Fitting a nanobody to an acidic site on a lipoprotein

How does a binder grip a surface that mixes negative charge with oily side chains? That is the problem posed by this target, a lipoprotein, at a mostly helical site where glutamates and aspartates lie among leucine, methionine and phenylalanine. Covering nonpolar groups is generally favorable, while taking water away from an acid is costly unless a polar partner replaces it.

Target sequence: MKGKILLLLLLMAGCVNATPPSKLNTCAAWMETYQQFHPDDKDTSILLSDFEGELKRLDLFSVDQIENALDLPMMLTAADNSPQTKKDLMYCRGIAQDFVGVSK

Starting nanobody: EVQLVESGGGLVQPGGSLTLSCAASGSIKSIFKMAWYRQAPGKKRELVAEIKVPGSIDYMDSVKGRFTISRDNAKNSVYLQMNSLRAEDTAVYYCAAGHIVRSRDGYDHWGQGTLVTVSS

Predicted starting complex, target first:
């Protein structure tokens, strides 16, 4: 009975309020770039794992899709330490809140 | 798909100069790093110069001060300005490109090579 309820909730979440794959791929790509220029920020490795884990849970994980979501402006912002860098990081943290509780 | 086309190789006398060019085309928006490698006959391919976003540059020791790598994002091109050329710089020079995720430890895309011969 619990497994059927969990499956139904996952299906309903996937159909109604699931984070779009484009946002998952964009944030995964951005976080990957950010980590390479901020290796001391360990919280982003957890966040990247959260995005990659959600893509894998949905059977949508693809290195090519993550790479294709990245462009030069995003790479420059992720490599920087500007106010825009911090805004983009907080945006992806907010997106992760949409799905972290669902997988538990 | 990424395609890399080198040009600018040729014959030059010791002390001379050449500029190598590499034009990238195809699915290039995720290209994180570009580099020049070289391979002399009977030797291993070796990294000459590398440029990463946002502009982090590294050179092999023997070319520092003589070679300059640069990147023109508008033209999707990378260049190698080679000055004070020596006989030991004779090699086939290869352009390489890598992505942020797939290419963490190396390069995924390679050009066909352009020959540089430094000879009297």
């Amino acid at each position: 009975m619990k497994g059927k309820i969990l499956l139904l909730l996952l299906l309903m979440a996937g159909c109604v309020n699931a984070t779009p794959p484009s946002k998952l791929n964009t944030c995964a790509a951005w976080m990957e770039t950010y980590q390479q220029f901020h290796p001391d920020d360990k919280d982003t490795s957890i966040l990247l794992s959260d995005f990659e884990g959600e893509l894998k849970r949905l059977d949508l994980f693809s290195v090519d899709q993550i790479e294709n979501a990245l462009d030069l402006p995003m790479m420059l912002t992720a490599a920087d330490n500007s106010p825009q860098t911090k805004k983009d990081l907080m945006y992806c943290r907010g997106i992760a809140q949409d799905f972290v509780g669902v997988s538990k | 798909e990424v395609q890399l086309v080198e040009s600018g190789g040729g014959l030059v006398q010791p002390g001379g100069s050449l500029t190598l060019s590499c034009a990238a085309s195809g699915s290039i928006k995720s290209i994180f790093k570009m580099a020049w490698y070289r391979q002399a006959p009977g030797k291993k391919r070796e990294l000459v110069a590398e440029i990463k976003v946002p502009g982090s540059i590294d050179y092999m020791d023997s070319v520092k001060g003589r070679f300059t790598i640069s990147r023109d994002n508008a033209k999707n091109s990378v260049y190698l300005q080679m000055n004070s050329l020596r006989a030991e710089d004779t090699a086939v020079y290869y352009c390489a490109a890598g992505h942020i995720v797939r290419s963490r430890d190396g390069y995924d895309h390679w050009g066909q090579g352009t020959l540089v011969t430094v000879s009297s």

All structures and binding outcomes here come from computation, not from measurement. Residues are numbered sequentially along each chain, without an antibody numbering scheme. The binder starts with all three of its binding loops, CDR1, CDR2 and CDR3, against the target. Each round edits the current lead, the best design so far, and is judged against it.

Problem 1. Will R104N, in CDR3, let the binder engage the target more strongly?

Solution. No, less strongly, according to the prediction. The arginine forms a salt bridge with target E32, which a short, neutral asparagine cannot reproduce. That may explain the loss, though the variant has no reliable modelled position. R104 stays.

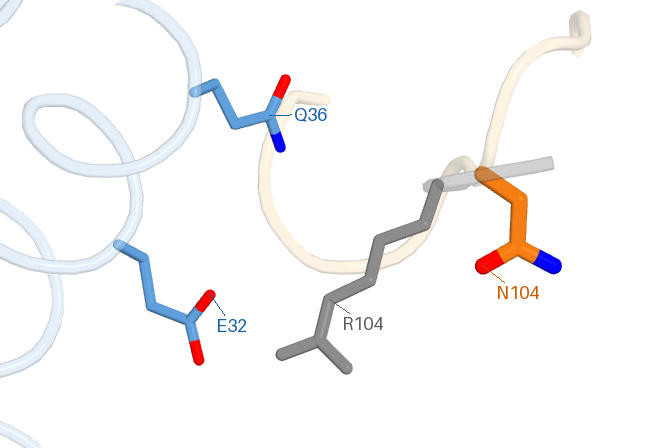
R104N beside target E32 and Q36, with the old side chain in gray, the new one in orange and target residues in blue. Each close-up shows one of several predicted models, with close polar atoms joined by dashes; some don't hold up in repeat predictions, and the text doesn't count them.

Problem 2. Is the CDR3 variant with R102Y and R104Y worth synthesizing for tighter binding?

Solution. Probably not; predicted binding looks unchanged. The salt bridges to target D64 and E32 disappear. Instead, Y102 lies against target E32, V63 and I66 and hydrogen-bonds to E52, while Y104 meets Q36. The binder shifts and sheds some CDR1 contacts, so gains and losses may cancel. Neither edit is kept.

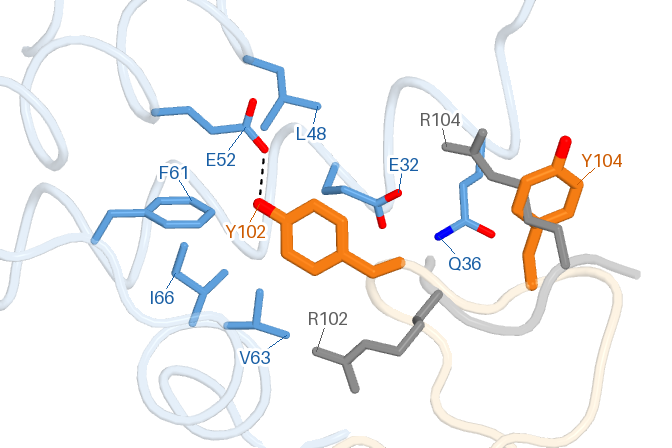
R102Y and R104Y near target E32, Q36, E52, V63 and I66, with the old binder laid onto the new pose.

Problem 3. A quick check on V53I, in CDR2: gain, loss, or wash?

Solution. A predicted wash. Valine touches target M75 and L76, whereas isoleucine touches L72 and M75. This looks like an even trade between nonpolar contacts, and the current lead stands.

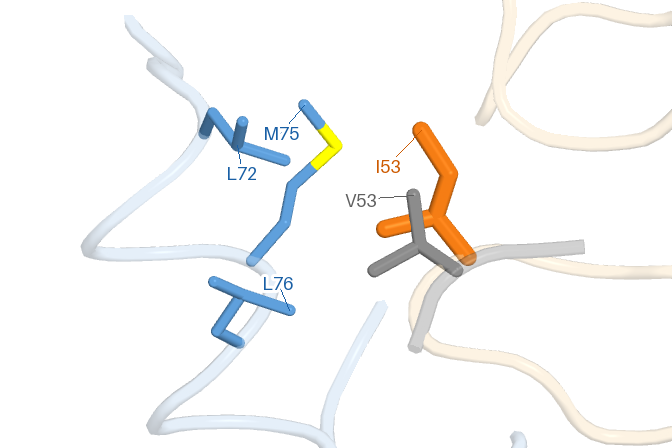
V53I with target L72, M75 and L76.

Problem 4. How is binding affected by R102I?

Solution. Negatively, in the model. R102 rests on target V63, pairs its charge with D64 and hydrogen-bonds to E67 through the backbone. The variant cannot be placed with confidence, but the charge pair is plausibly lost without compensation. The edit is dropped.

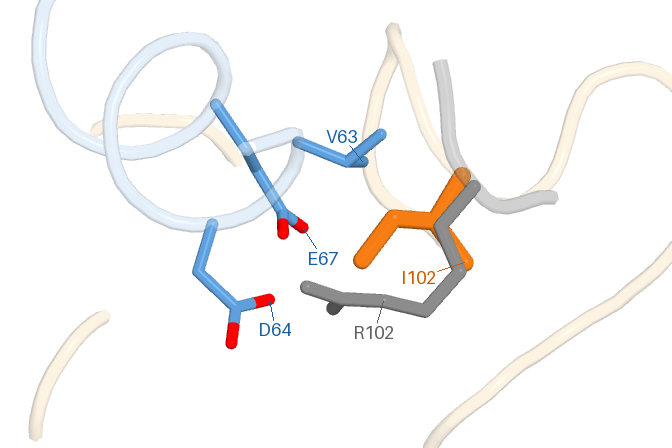
R102I with target V63, D64 and E67.

Problem 5. Is binding gained or reduced with I100V, in CDR3?

Solution. Gained, by prediction. The smaller valine keeps isoleucine's contacts with target E32, T33 and L70 and its backbone hydrogen bond to E67, but lets go of Q36. Binder F32 now reaches target T33, suggesting that less bulk lets nearby residues settle in. I100V joins the current lead.

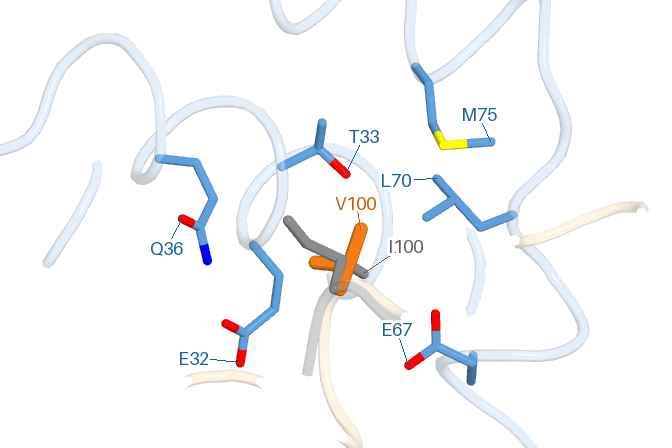
I100V among target E32, T33, Q36, E67 and L70.

Problem 6. Will R102G give the binder a stronger hold on the target?

Solution. No, the predicted hold is far weaker. Glycine removes the side chain that bridges to target D64 and makes the backbone beside E67 more flexible. Either change could matter in this design, but no dependable pose emerges to distinguish them. R102 stays.

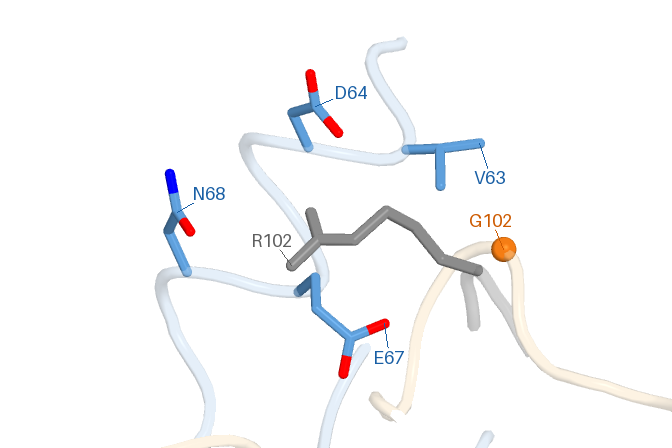
R102G near target V63, D64, E67 and N68, with the variant laid onto the earlier design's pose.

Problem 7. If tighter binding is the goal, is V100T with R102Y worth making?

Solution. No, it is expected to bind far worse. Threonine puts a hydroxyl where valine meets target E32, T33 and L70, and tyrosine removes the charge facing D64. The variant's placement is uncertain, and the blame cannot be assigned to either edit. Both are discarded.

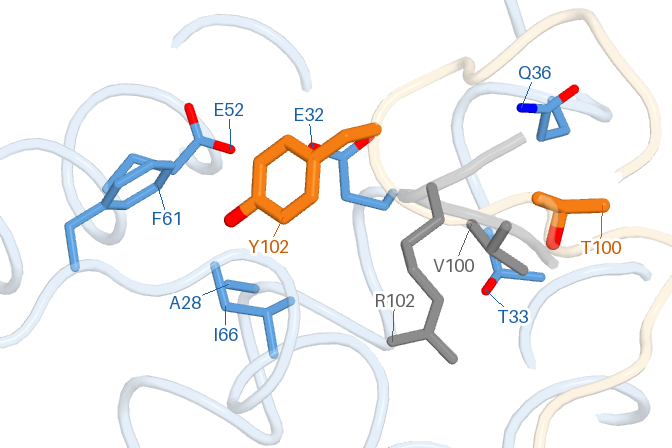
V100T and R102Y near target E32, T33, E52 and I66, with the variant laid onto the earlier design's pose.

Problem 8. F32P in CDR1 together with V53K: gain, loss, or wash?

Solution. A large predicted loss. In the current lead, F32 covers target T33, Q36, F37 and M75, while V53 sits against L72, M75 and L76. Proline removes the aromatic ring and constrains the backbone, and lysine brings charge to an oily patch. Either could be harmful, and the model finds no convincing arrangement. Neither is kept.

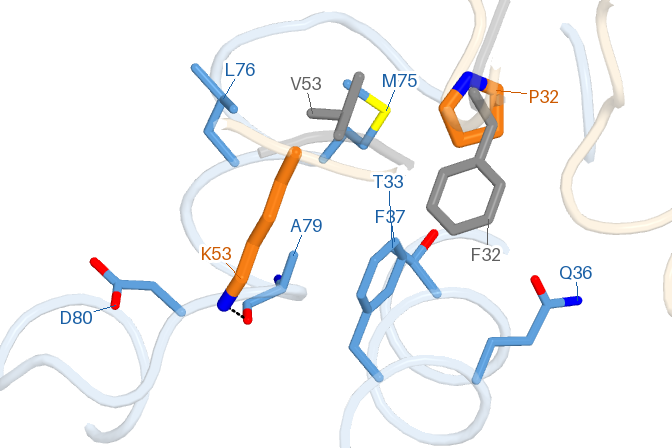
F32P and V53K with target T33, Q36, F37, M75 and L76.

Problem 9. How does H99R, in CDR3, affect binding?

Solution. Negatively, the computation suggests. Histidine lies against target E67, so arginine might seem a natural partner for that acid. Yet the variant has no trustworthy pose, leaving the result unexplained. H99 remains.

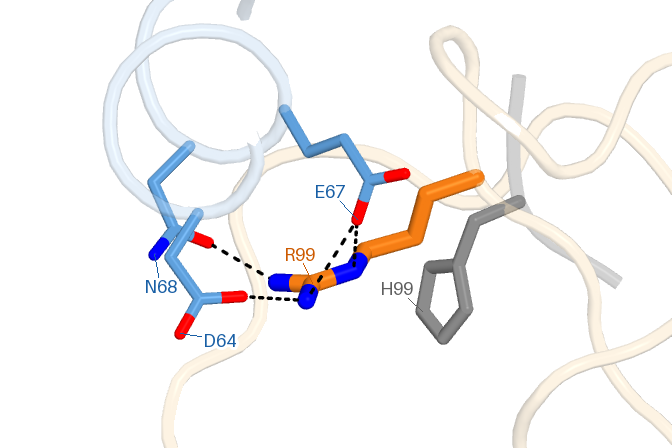
H99R with target D64, E67 and N68.

Problem 10. Is binding gained or reduced with K29L, in CDR1?

Solution. Reduced, in the prediction. Lysine touches target D71, and its positive charge probably suits this acidic neighborhood better than an oily leucine does, even without a salt bridge. The variant's own contacts are too uncertain to read. K29 is retained.

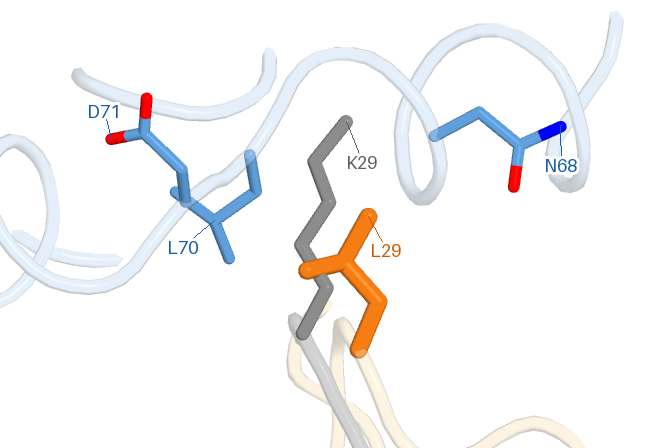
K29L with target N68, L70 and D71.

Problem 11. Will S30V, in CDR1, let the binder engage more strongly?

Solution. Yes, more strongly, as modelled. Serine only grazes target E67, L70 and M75, and valine just brushes L72 and M75. Elsewhere, binder R104 gains a hydrogen bond to target Q35, and F32 leaves target T33. A nonpolar side chain may suit these neighbors, but such light contacts explain little. S30V is carried forward.

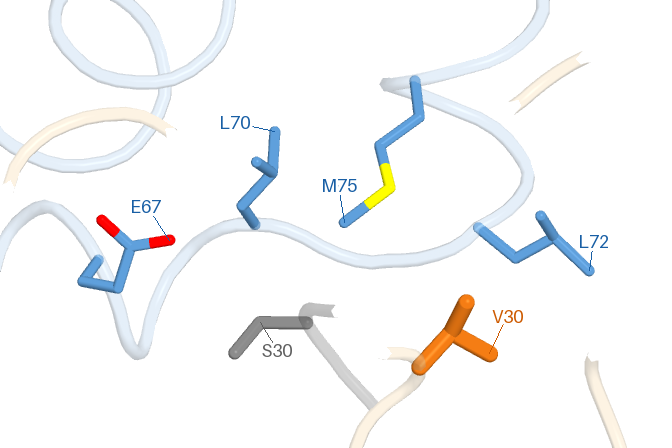
S30V with target E67, L70, L72 and M75.

Problem 12. Is a variant carrying V53I and R102G worth synthesizing for a tighter grip?

Solution. No, it is predicted to bind worse. Isoleucine meets target M75 just as valine does, while glycine gives up the D64 salt bridge and the backbone hydrogen bond to E67, making no lasting contact. Rounds 3 and 6 point to glycine as the likelier cause, though they involve earlier leads. Both edits are dropped.

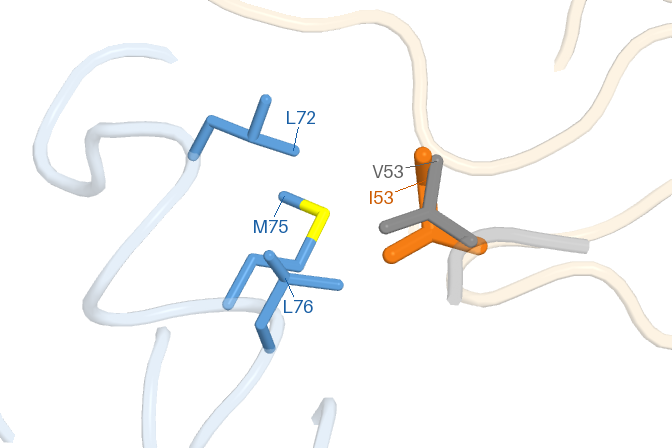
V53I, one edit of the pair, with target L72, M75 and L76.

Problem 13. A quick check on V53W: gain, loss, or wash?

Solution. A computed loss. Tryptophan extends the contact from target M75 to L72 and L76, but binder K52 loses target F37, P54 loses A79 and R104 loses Q35. The big ring seems to win its contacts at the expense of others. V53 stays.

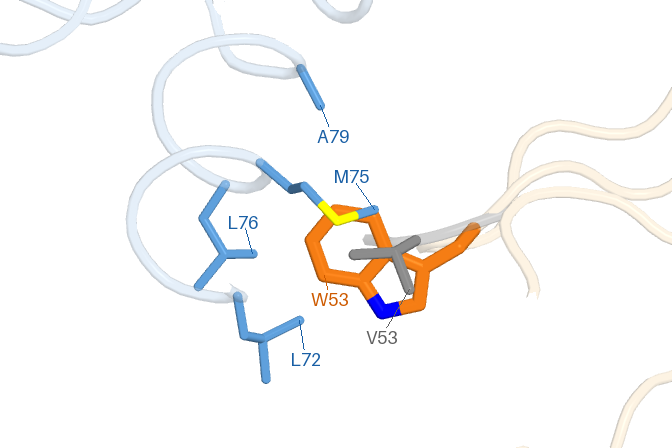
V53W with target L72, M75, L76 and A79.

Problem 14. How is binding affected by H99R now that the current lead carries V30?

Solution. Negatively again, by prediction. This time the arginine is seen keeping the contact with target E67 and forming a salt bridge with D64. Meanwhile, binder R102 loses its own bridge to D64 and its backbone hydrogen bond to E67. The arginines appear to compete for the same acid, and H99 is kept.

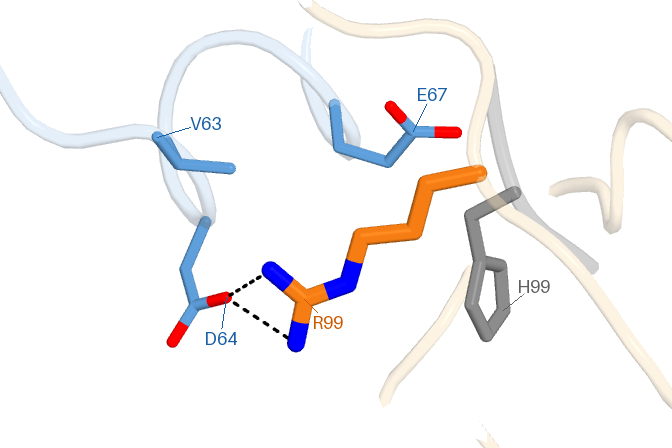
H99R with target V63, D64 and E67.

Problem 15. Is binding gained or reduced with V101Y, in CDR3?

Solution. Reduced, the model indicates. Tyrosine preserves valine's contacts with target E32, V63 and E67, reaches F61 and I66, and hydrogen-bonds to E52. However, binder V100 parts from target L70, and R104 from Q35. The contacts alone do not explain why the balance is unfavorable. The current lead is unchanged.

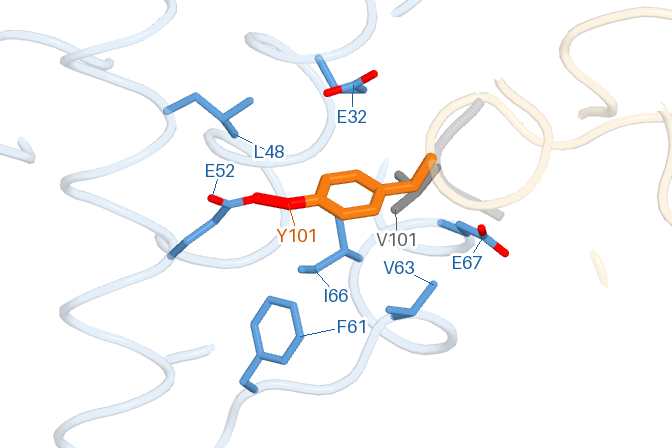
V101Y among target E32, E52, F61, V63, I66 and E67.

Problem 16. Will P54N, in CDR2, combined with V101Y strengthen engagement?

Solution. Yes, predicted engagement is stronger. Y101 makes the same contacts as in round 15, and N54 touches target F37 and A79 just as proline does. Since tyrosine alone loses, P54N makes the difference in its presence, though P54N is untested by itself. Binder V30 also gains target D71, and V100 gains M75, so perhaps a less rigid CDR2 lets the loops settle together. Both edits enter the current lead.

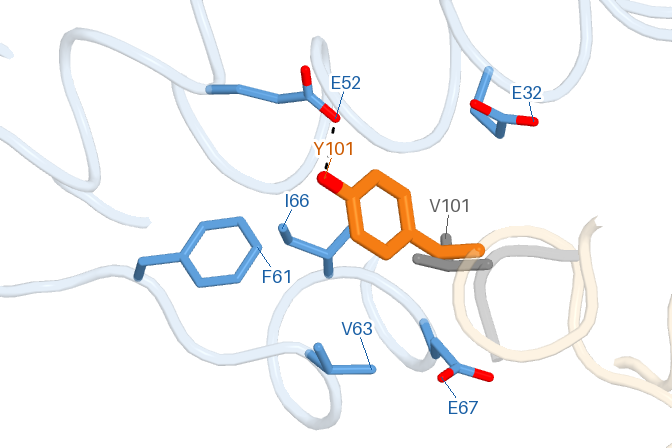
V101Y, one edit of the pair, with target E32, E52, F61, V63, I66 and E67.

Problem 17. On this lead, is R102G worth synthesizing for tighter binding?

Solution. Yes, the prediction makes it likely worth it. Arginine's salt bridges to target D64 and E67 vanish, but glycine holds the backbone hydrogen bond to E67, and binder K29 now bridges to both acids. That handover, perhaps helped by Y101 anchoring the loop, may explain the contrast with rounds 6 and 12. R102G is carried forward.

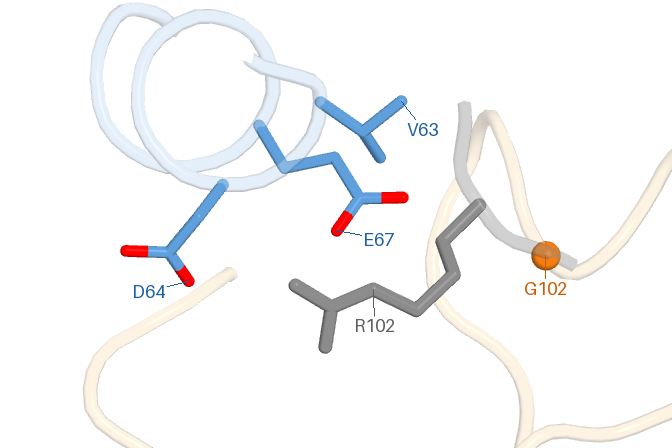
R102G with target V63, D64 and E67.

Problem 18. F32I, in CDR1: gain, loss, or wash?

Solution. A modelled loss. Phenylalanine lies against target Q36 and F37, whereas isoleucine meets T33, F37 and M75. Binder N54 loses target A79, V100 loses T33, and G102 loses its backbone hydrogen bond to E67. The flat ring may support the surrounding fit better than a branched chain does. F32 stays.

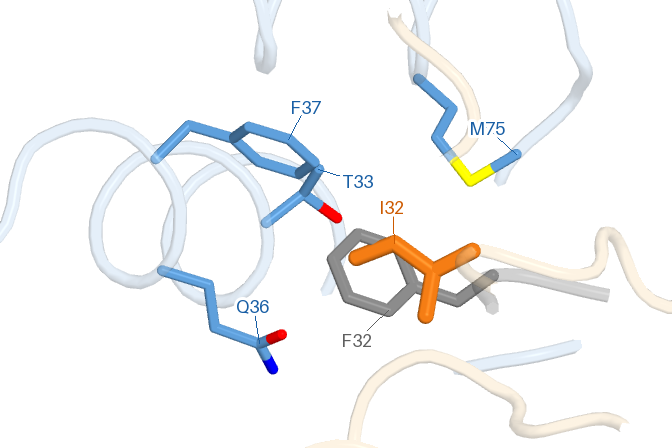
F32I with target T33, Q36, F37 and M75.

The best design is the lead from round 17, carrying S30V, P54N, I100V, V101Y and R102G. It is predicted to bind far better than the start, and its interface is modelled with confidence.

Final nanobody: EVQLVESGGGLVQPGGSLTLSCAASGSIKVIFKMAWYRQAPGKKRELVAEIKVNGSIDYMDSVKGRFTISRDNAKNSVYLQMNSLRAEDTAVYYCAAGHVYGSRDGYDHWGQGTLVTVSS

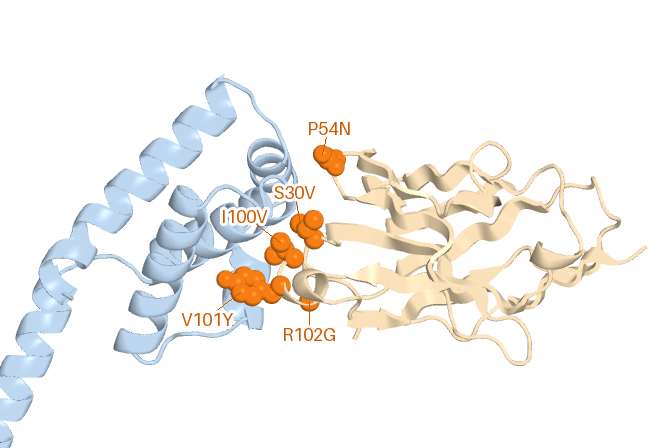
The whole final complex, with the target in pale blue, the binder in pale orange and side chains that differ from the start as orange spheres.

What does this target want from a binder? The predictions favor a CDR3 whose backbone hydrogen-bonds to target Q36 and E67, with a compact, nonpolar valine at binder position 100 against target E32 and T33. Tyrosine at 101 reaches target E52, V63 and I66, but is favored only alongside asparagine at 54. Across target F37, L72, M75 and L76, the preference is for an aromatic ring at binder position 32 and modest nonpolar side chains at 30 and 53.

For the acids, the predictions favor well-placed positive charges: binder R104 facing target E32 and E52, and binder K29 facing D64 and E67. Glycine at 102 is favored only in the design where K29 takes over those salt bridges. The computed results argue against arginine at 99, tryptophan at 53, isoleucine at 32, and removing a positive charge with nothing to compensate. They also favor retesting an edit once its surroundings change, because the same side chain can lose in one design and win in another.